# Design review: an antibody Fv against Pyrobaculum Rpo5

Target, DNA-directed RNA polymerase subunit Rpo5 from an unclassified Pyrobaculum (possibly one domain of it): MCLGVSRVSLGVKEAVVIPREEAKELLRRLRLRPWQLPWIRSSDPLAQAVGAKPGDVLKIVRESPTAGEFVTYRLVVPG

Starting Fv: VH: QVQLQESGPGLVQPSQSLSITCTVSGFSLTSSFIHWVRQSPGKGLEWLGVISFSGDTDYNAAFISRLSISKDNSKSQVFFKMNSLQTNDTAIYFCVRPSPDGLDVRYWGQGTLVTVSA VL: DVLMTQTPLSLPVSLGDQASISCRSSQTLLRIDGHNYLEWYLQKPGQSPKLLIYKASNRLSGVPDRFSGSGSGTDFTLKISRVEAADLGVYYCFQSYSDPYTFGGGTKLEIK

Modelled complex:
Amino acid sequence: MCLGVSRVSLGVKEAVVIPREEAKELLRRLRLRPWQLPWIRSSDPLAQAVGAKPGDVLKIVRESPTAGEFVTYRLVVPG
Amino acid sequence: QVQLQESGPGLVQPSQSLSITCTVSGFSLTSSFIHWVRQSPGKGLEWLGVISFSGDTDYNAAFISRLSISKDNSKSQVFFKMNSLQTNDTAIYFCVRPSPDGLDVRYWGQGTLVTVSA
Amino acid sequence: DVLMTQTPLSLPVSLGDQASISCRSSQTLLRIDGHNYLEWYLQKPGQSPKLLIYKASNRLSGVPDRFSGSGSGTDFTLKISRVEAADLGVYYCFQSYSDPYTFGGGTKLEIK
């Protein structure tokens, strides 16, 4: 069941704030900096549903008809 | 509506430091990133670094030893400082803001030419 | 760093011609979200670069439909179906996939 699902959240199976140290390690392994992640505003219903704050990294598990389950990450930005 | 404007010294002597101020309007520095890019005849367009909404910075490794970016949110100003300039640092310097939802470099200032010459 | 190689360096055309510009990256720009983190910019003389195409194929609002972007992974193309005087300038590809951000060397679209 998707948390706080809206029209823009269709296909979301799960969303969770990643602990800060886990997010740092994940981004390091991916050779990414936080500012290189797609954004989600802190006012976005999905971000609010999981209690995300600016600077947090949000893990979003999605389902695709062709690719099955896949994970995306977003940086929570103010706004 | 979104505007960025660079103000720099024009001429700098070798080994001296460069200071450029980017003044922004139409958005808040507390909710956006500001990138710095330069354009030179020798190396074309080069991304130099970024400052986040929270003030965290990240720099291109080629420049990290001599580059510092800071800001004053209340003045809507971002400050670019680069030390130990040489003639190959002659370039047009830009401050740049991404699209609200993008990782692009969409909104550019007009640029400021910095010439490094004895 | 991701090397972005553009060809040709100079592309002379007559107005009304089709133009095609290639950009090749030294590694894939396709993320697992299905998007290619590749943009195209136009810089007209005396101006700052302006965004035309984002995520390889999406035209920015206000960009004429004679501009089209295509490609995936490491090979990308910008096509202009009917070149107008306003299209002249230098075109840059740009990758936002990996630190540091990098640009192609540019392709100058100019009159024969």

The site ran from a helix-and-loop stretch around target R33, W35 and Q36, through strand residues W39 and R41, to L75, V77 and P78 near the C terminus. In the starting design, target W35 lay among VH F33, H35, W47, V50 and D58 and VL Y101, while target R33 formed salt bridges with VH D58 and VL D99.

Residues are numbered sequentially along each chain, not by an antibody scheme. All structures were modeled and nothing was measured, so every effect on binding is a prediction. Each variant was compared with the template, the best design up to that point.

## 1. VH F33L

VH F33L, in CDR-H1, ranked worse than the template. The phenylalanine had rested against target W35, W39 and L75, and the leucine variant could not be placed reliably. Leucine is also hydrophobic, but it probably lacked the flat face that suits neighboring tryptophans.

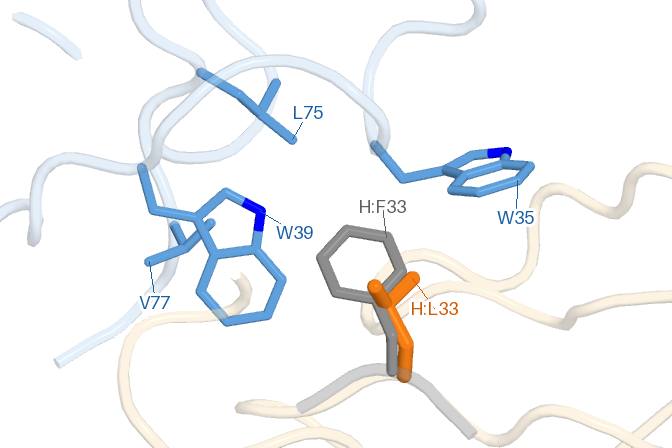
VH F33L beside target W35, W39, L75 and V77, with the old side chain in gray, the new one in orange and target residues in blue. In every panel, a dashed line is a polar contact in that particular model; the discussion ignores those that don't recur across predictions.

## 2. VH V50H

With V50H in CDR-H2, the design ranked far worse. Valine had formed part of the enclosure around target W35, and histidine left the binding geometry uncertain. A larger, polar ring may have crowded the space that the tryptophan needed.

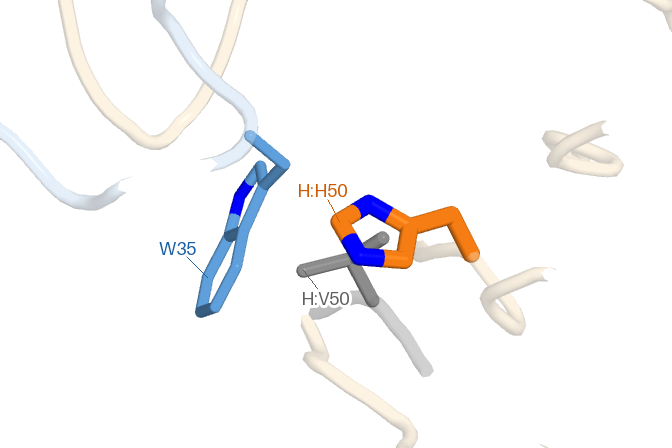
VH V50H and target W35.

## 3. VL R31Q

The CDR-L1 mutation R31Q ranked worse. Arginine had hydrogen-bonded to the backbone of target Q36, whereas no dependable arrangement emerged for glutamine. Glutamine can donate hydrogen bonds too, so its shorter reach or lack of charge may have been the problem.

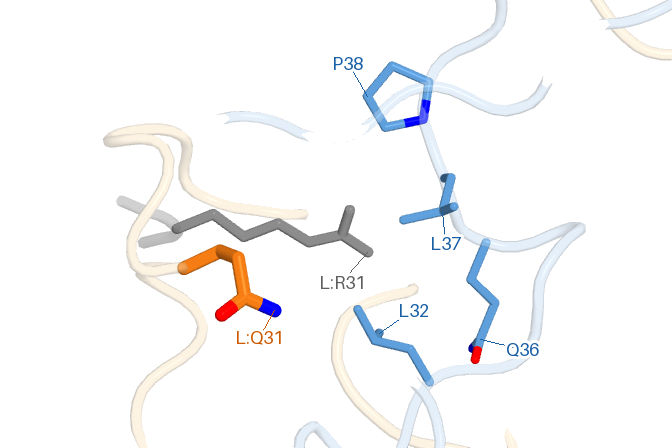
VL R31Q, laid onto the earlier design's pose, with target L32, Q36, L37 and P38.

## 4. VL D33T

Also in CDR-L1, D33T ranked worse. Aspartate had only grazed target T72, and threonine made no lasting contact, but the interface shifted elsewhere. VL R31 gained hydrogen bonds to the backbone of target L30 and R31, and the backbone of VL S96 bonded to target Q36.

Meanwhile, target W35 lost its packing with VH W47 and its hydrogen bond with VH D58, and VH L103 left target Q36. The looser hold on W35 plausibly outweighed the gains.

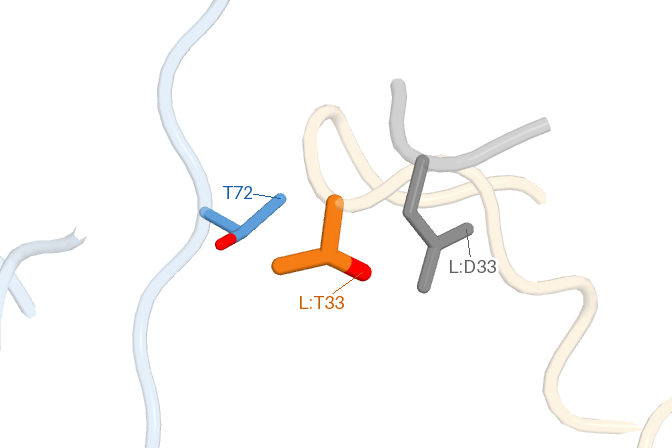
VL D33T near target T72.

## 5. VL Y37E

Y37E, further along CDR-L1, ranked worse as well. Tyrosine had brushed target P38, and glutamate found no steady partner. VH D101 gained a salt bridge to target R41, but the VH S31 backbone lost its bond to that arginine. Target W35 also lost its contact with VH H35 and its hydrogen bond with VH D58. The tyrosine may have supported the surrounding loops more than its slight contact suggested.

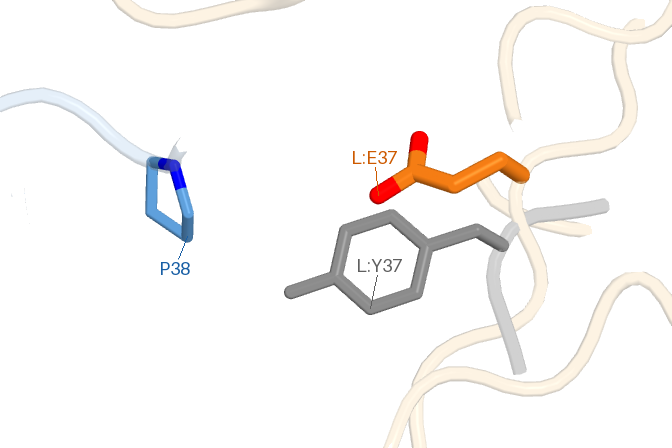
VL Y37E near target P38.

## 6. VH S31R

S31R in CDR-H1 left the ranking about the same. Both residues hydrogen-bonded to target R41 through the binder backbone, which does not require a particular side chain. The new arginine put a positive charge near R41 at no evident cost, perhaps because its flexible tip could turn toward solvent.

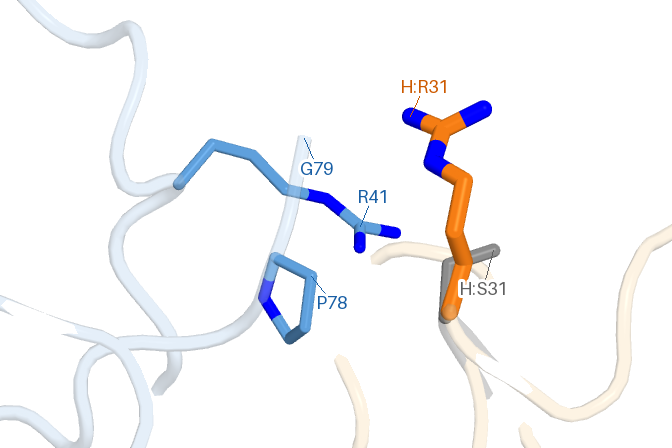
VH S31R with target R41, P78 and G79.

## 7. VL R31L

Returning to CDR-L1, R31L ranked worse. No trustworthy pose was obtained, and a leucine side chain cannot reproduce arginine's hydrogen bond to the target Q36 backbone. Together with R31Q, this suggested a preference for a long, positively charged donor.

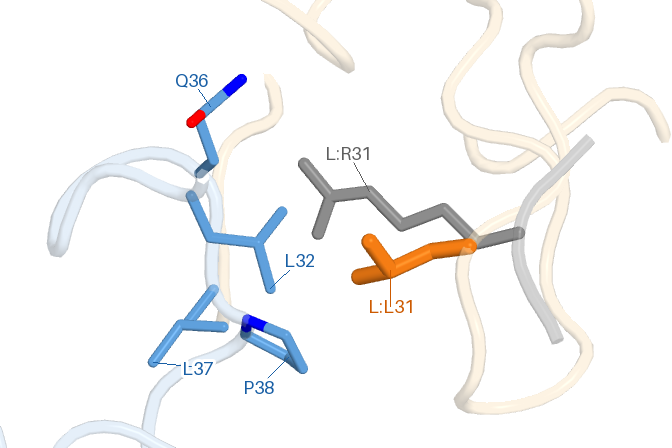
VL R31L with target L32, Q36, L37 and P38.

## 8. VH S31G

The CDR-H1 variant S31G ranked about level with the template. Glycine kept the backbone hydrogen bond to target R41. Since serine, arginine and glycine performed alike, the main chain appeared to do the work here.

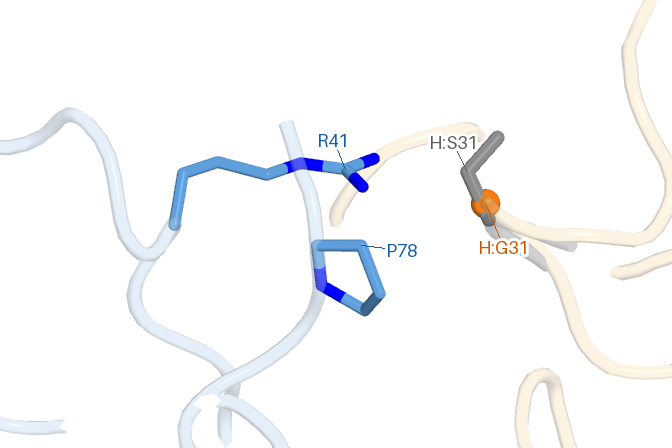
VH S31G with target R41 and P78.

## 9. VH F33I

F33I in CDR-H1 ranked far worse. Phenylalanine's contacts with target W35, W39 and L75 gave way to an unresolved binding geometry. Like leucine, isoleucine has no ring, and its branch next to the backbone may have made the fit poorer still.

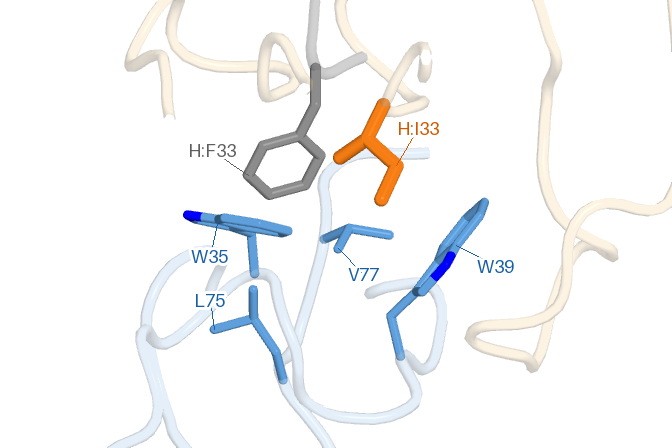
VH F33I with target W35, W39, L75 and V77.

## 10. VH S99Y

In CDR-H3, S99Y ranked worse. Serine had made only marginal contact with target W39, and the tyrosine variant could not be positioned with confidence. The position lies between VH P98, which met W39, and VH P100, whose backbone bonded to target R41. A bulky ring may have disturbed this constrained stretch.

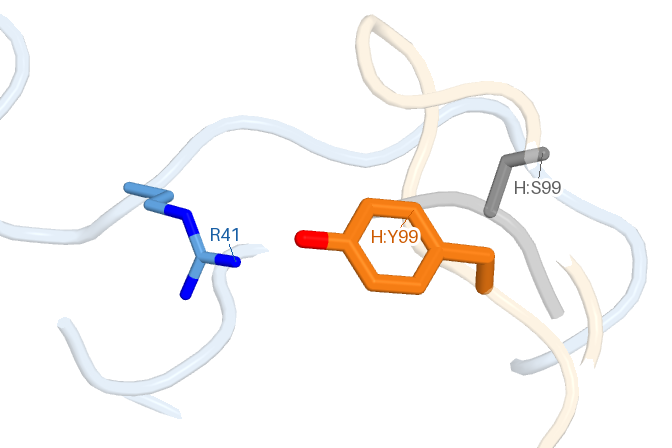
VH S99Y near target R41.

## 11. VH F53H

The design carrying F53H in CDR-H2 ranked far worse. Phenylalanine had covered target V77 and P78, while histidine yielded no reliable pose. A smaller, more polar ring was probably a poor match for this nonpolar patch.

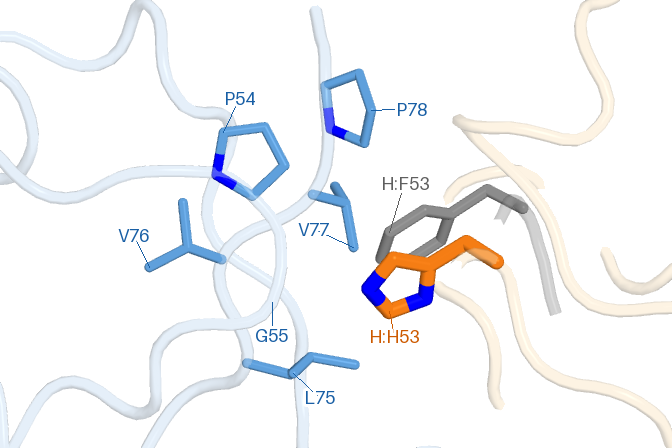
VH F53H with target P54, L75, V77 and P78.

## 12. VL Y101L

Y101L in CDR-L3 made little difference to the ranking. Leucine lay against target W35 as tyrosine had. On this side of the tryptophan, hydrophobic contact seemed sufficient without a ring or hydroxyl.

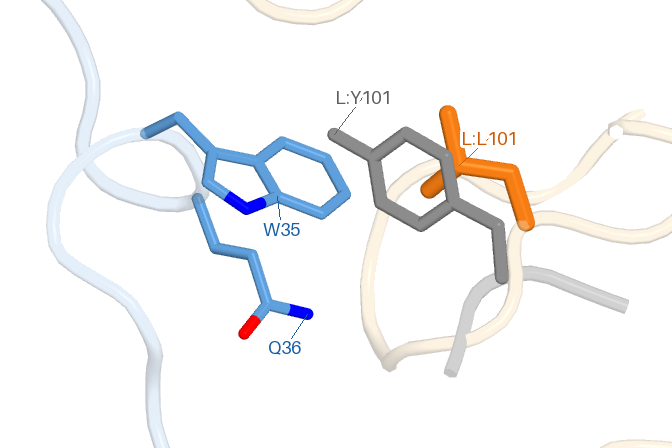
VL Y101L with target W35 and Q36.

## 13. VH F53L

Back in CDR-H2, F53L ranked far worse. The model gave no dependable replacement for phenylalanine's contact with target V77 and P78. Leucine preserved the nonpolar character, so hydrophobicity alone was apparently not enough.

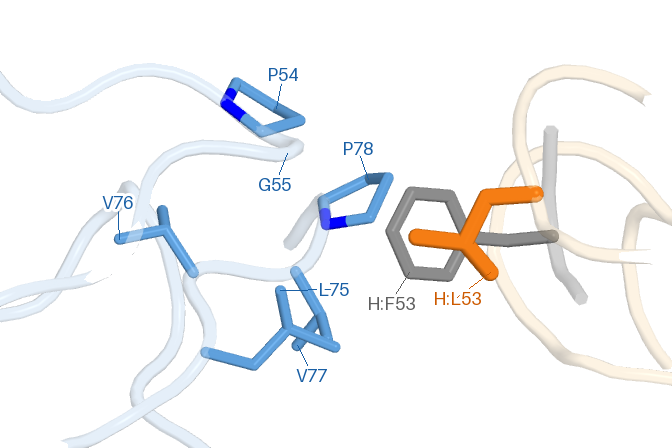
VH F53L with target P54, L75, V77 and P78.

## 14. VH F53V

F53V, at the same position, also ranked far worse. Its pose was likewise uncertain, and valine was probably too short to span target V77 and P78. Taken together, the substitutions pointed to a need for a ring that was both broad and nonpolar.

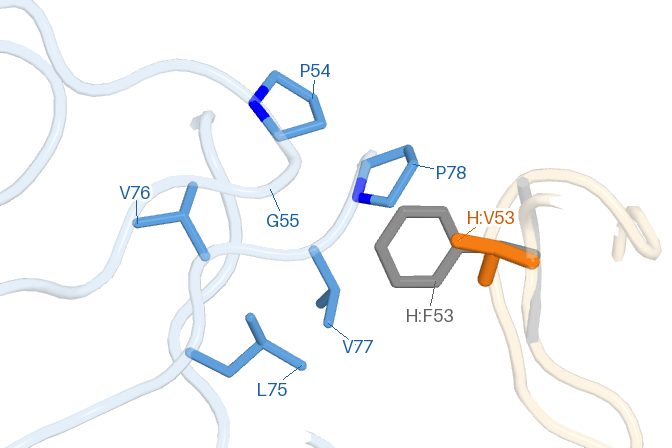
VH F53V with target P54, L75, V77 and P78.

## 15. VL I32Y

The CDR-L1 variant I32Y ranked far better and became the template. Isoleucine had only skimmed target F70 and V71, whereas tyrosine settled against target L30 and Y73. Its longer, flat side chain apparently reached a hydrophobic surface that had gone unused.

Contacts around target Q36 also changed: VL Y101 gained packing there, while VH L103 packing and the VL S98 backbone hydrogen bond were lost. The new aromatic contact was the likeliest source of the gain.

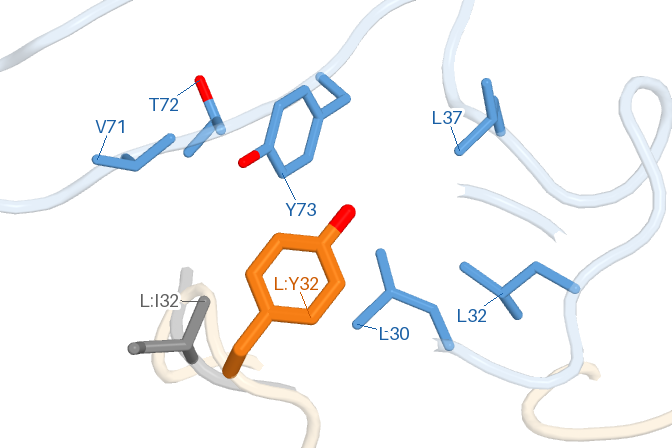
VL I32Y with target L30, L32, L37, V71, T72 and Y73.

## 16. VH V50P

Added to the I32Y template, V50P in CDR-H2 ranked about the same and was not kept. Proline took over valine's contact with target W35. VH H35 lost contact with that tryptophan, and the VL Y97 backbone gained a hydrogen bond to target Q36. Set beside V50H, the result suggested that this position needed a compact, nonpolar residue.

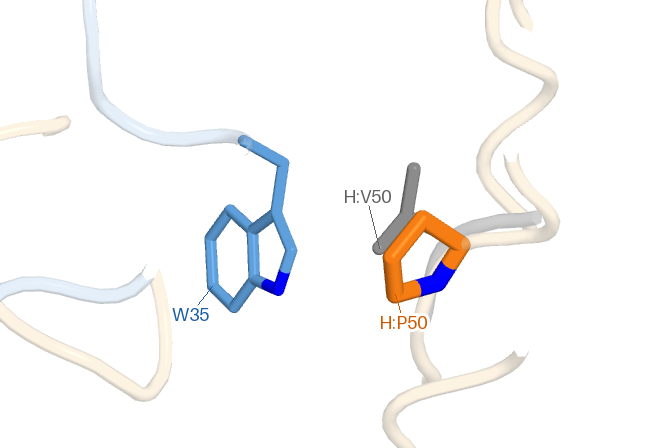
VH V50P and target W35.

## 17. VL L30V

L30V in CDR-L1 ranked better and was carried forward with I32Y. Neither leucine nor valine made steady contact with the target, so the contacts did not explain the gain. One untested possibility is that valine helped shape the loop bearing VL R31 and Y32.

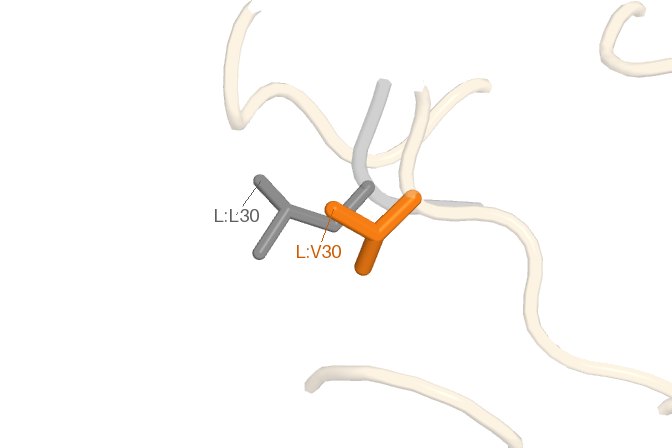
VL L30V, with no target residue close enough to be drawn.

## 18. VH F33H

On the template carrying VL L30V + I32Y, the CDR-H1 mutation F33H ranked better and was kept. Histidine retained the packing against target W35 and W39 and added a hydrogen bond to W39. It gave up target L75, which VH F53 picked up.

A backbone-to-backbone hydrogen bond with target W39 moved from VH D101 to VH P100, which also gained packing on that residue. VH L103 no longer rested on target P38, nor VL D99 on target R33. Unlike leucine and isoleucine, which were tried on the starting design, histidine preserved a flat ring. That shape, together with a polar atom that found a partner, probably accounted for the improvement.

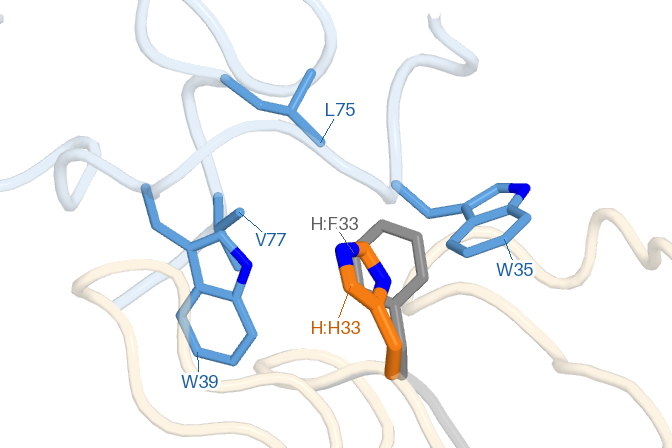
VH F33H with target W35, W39, L75 and V77.

## The final design

The best design combined VH F33H + VL L30V + VL I32Y. It ranked far better than the start, and its interface was predicted with confidence.

Final sequence: VH: QVQLQESGPGLVQPSQSLSITCTVSGFSLTSSHIHWVRQSPGKGLEWLGVISFSGDTDYNAAFISRLSISKDNSKSQVFFKMNSLQTNDTAIYFCVRPSPDGLDVRYWGQGTLVTVSA VL: DVLMTQTPLSLPVSLGDQASISCRSSQTLVRYDGHNYLEWYLQKPGQSPKLLIYKASNRLSGVPDRFSGSGSGTDFTLKISRVEAADLGVYYCFQSYSDPYTFGGGTKLEIK

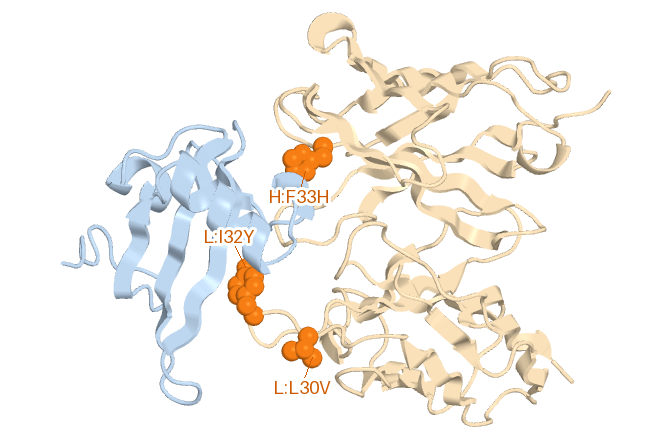
The final complex, with the target in pale blue, the binder in pale orange and side chains that differ from the start as orange spheres.

## What the predictions favored

Target W35 and W39 formed the center of the modeled interface. The predictions favored a flat ring against them at VH 33, preferably histidine, over branched aliphatic residues. Around W35, VH 50 accepted compact valine or proline but not histidine, and VL 101 accepted tyrosine or leucine. VH H35, W47 and D58 completed this enclosure, with D58 also bridging to target R33.

Aromatic residues were favored on both flanks. Tyrosine at VL 32, against target L30 and Y73, gave the largest predicted gain. Phenylalanine at VH 53, finally covering target P54, L75, V77 and P78, tolerated none of the replacements tried.

Arginine was preferred at VL 31, although in the final model it lay against target L32 instead of bonding to Q36. Valine was preferred at VL 30 for reasons that stayed unclear, and VH 31 was permissive, apparently because it bonded to target R41 through its backbone.

The predictions argued against a bulky ring at VH 99 and against treating light contacts as free to change. Mutating VL D33 or Y37 cost contacts at target W35, and the new polar bonds elsewhere did not make up for the loss.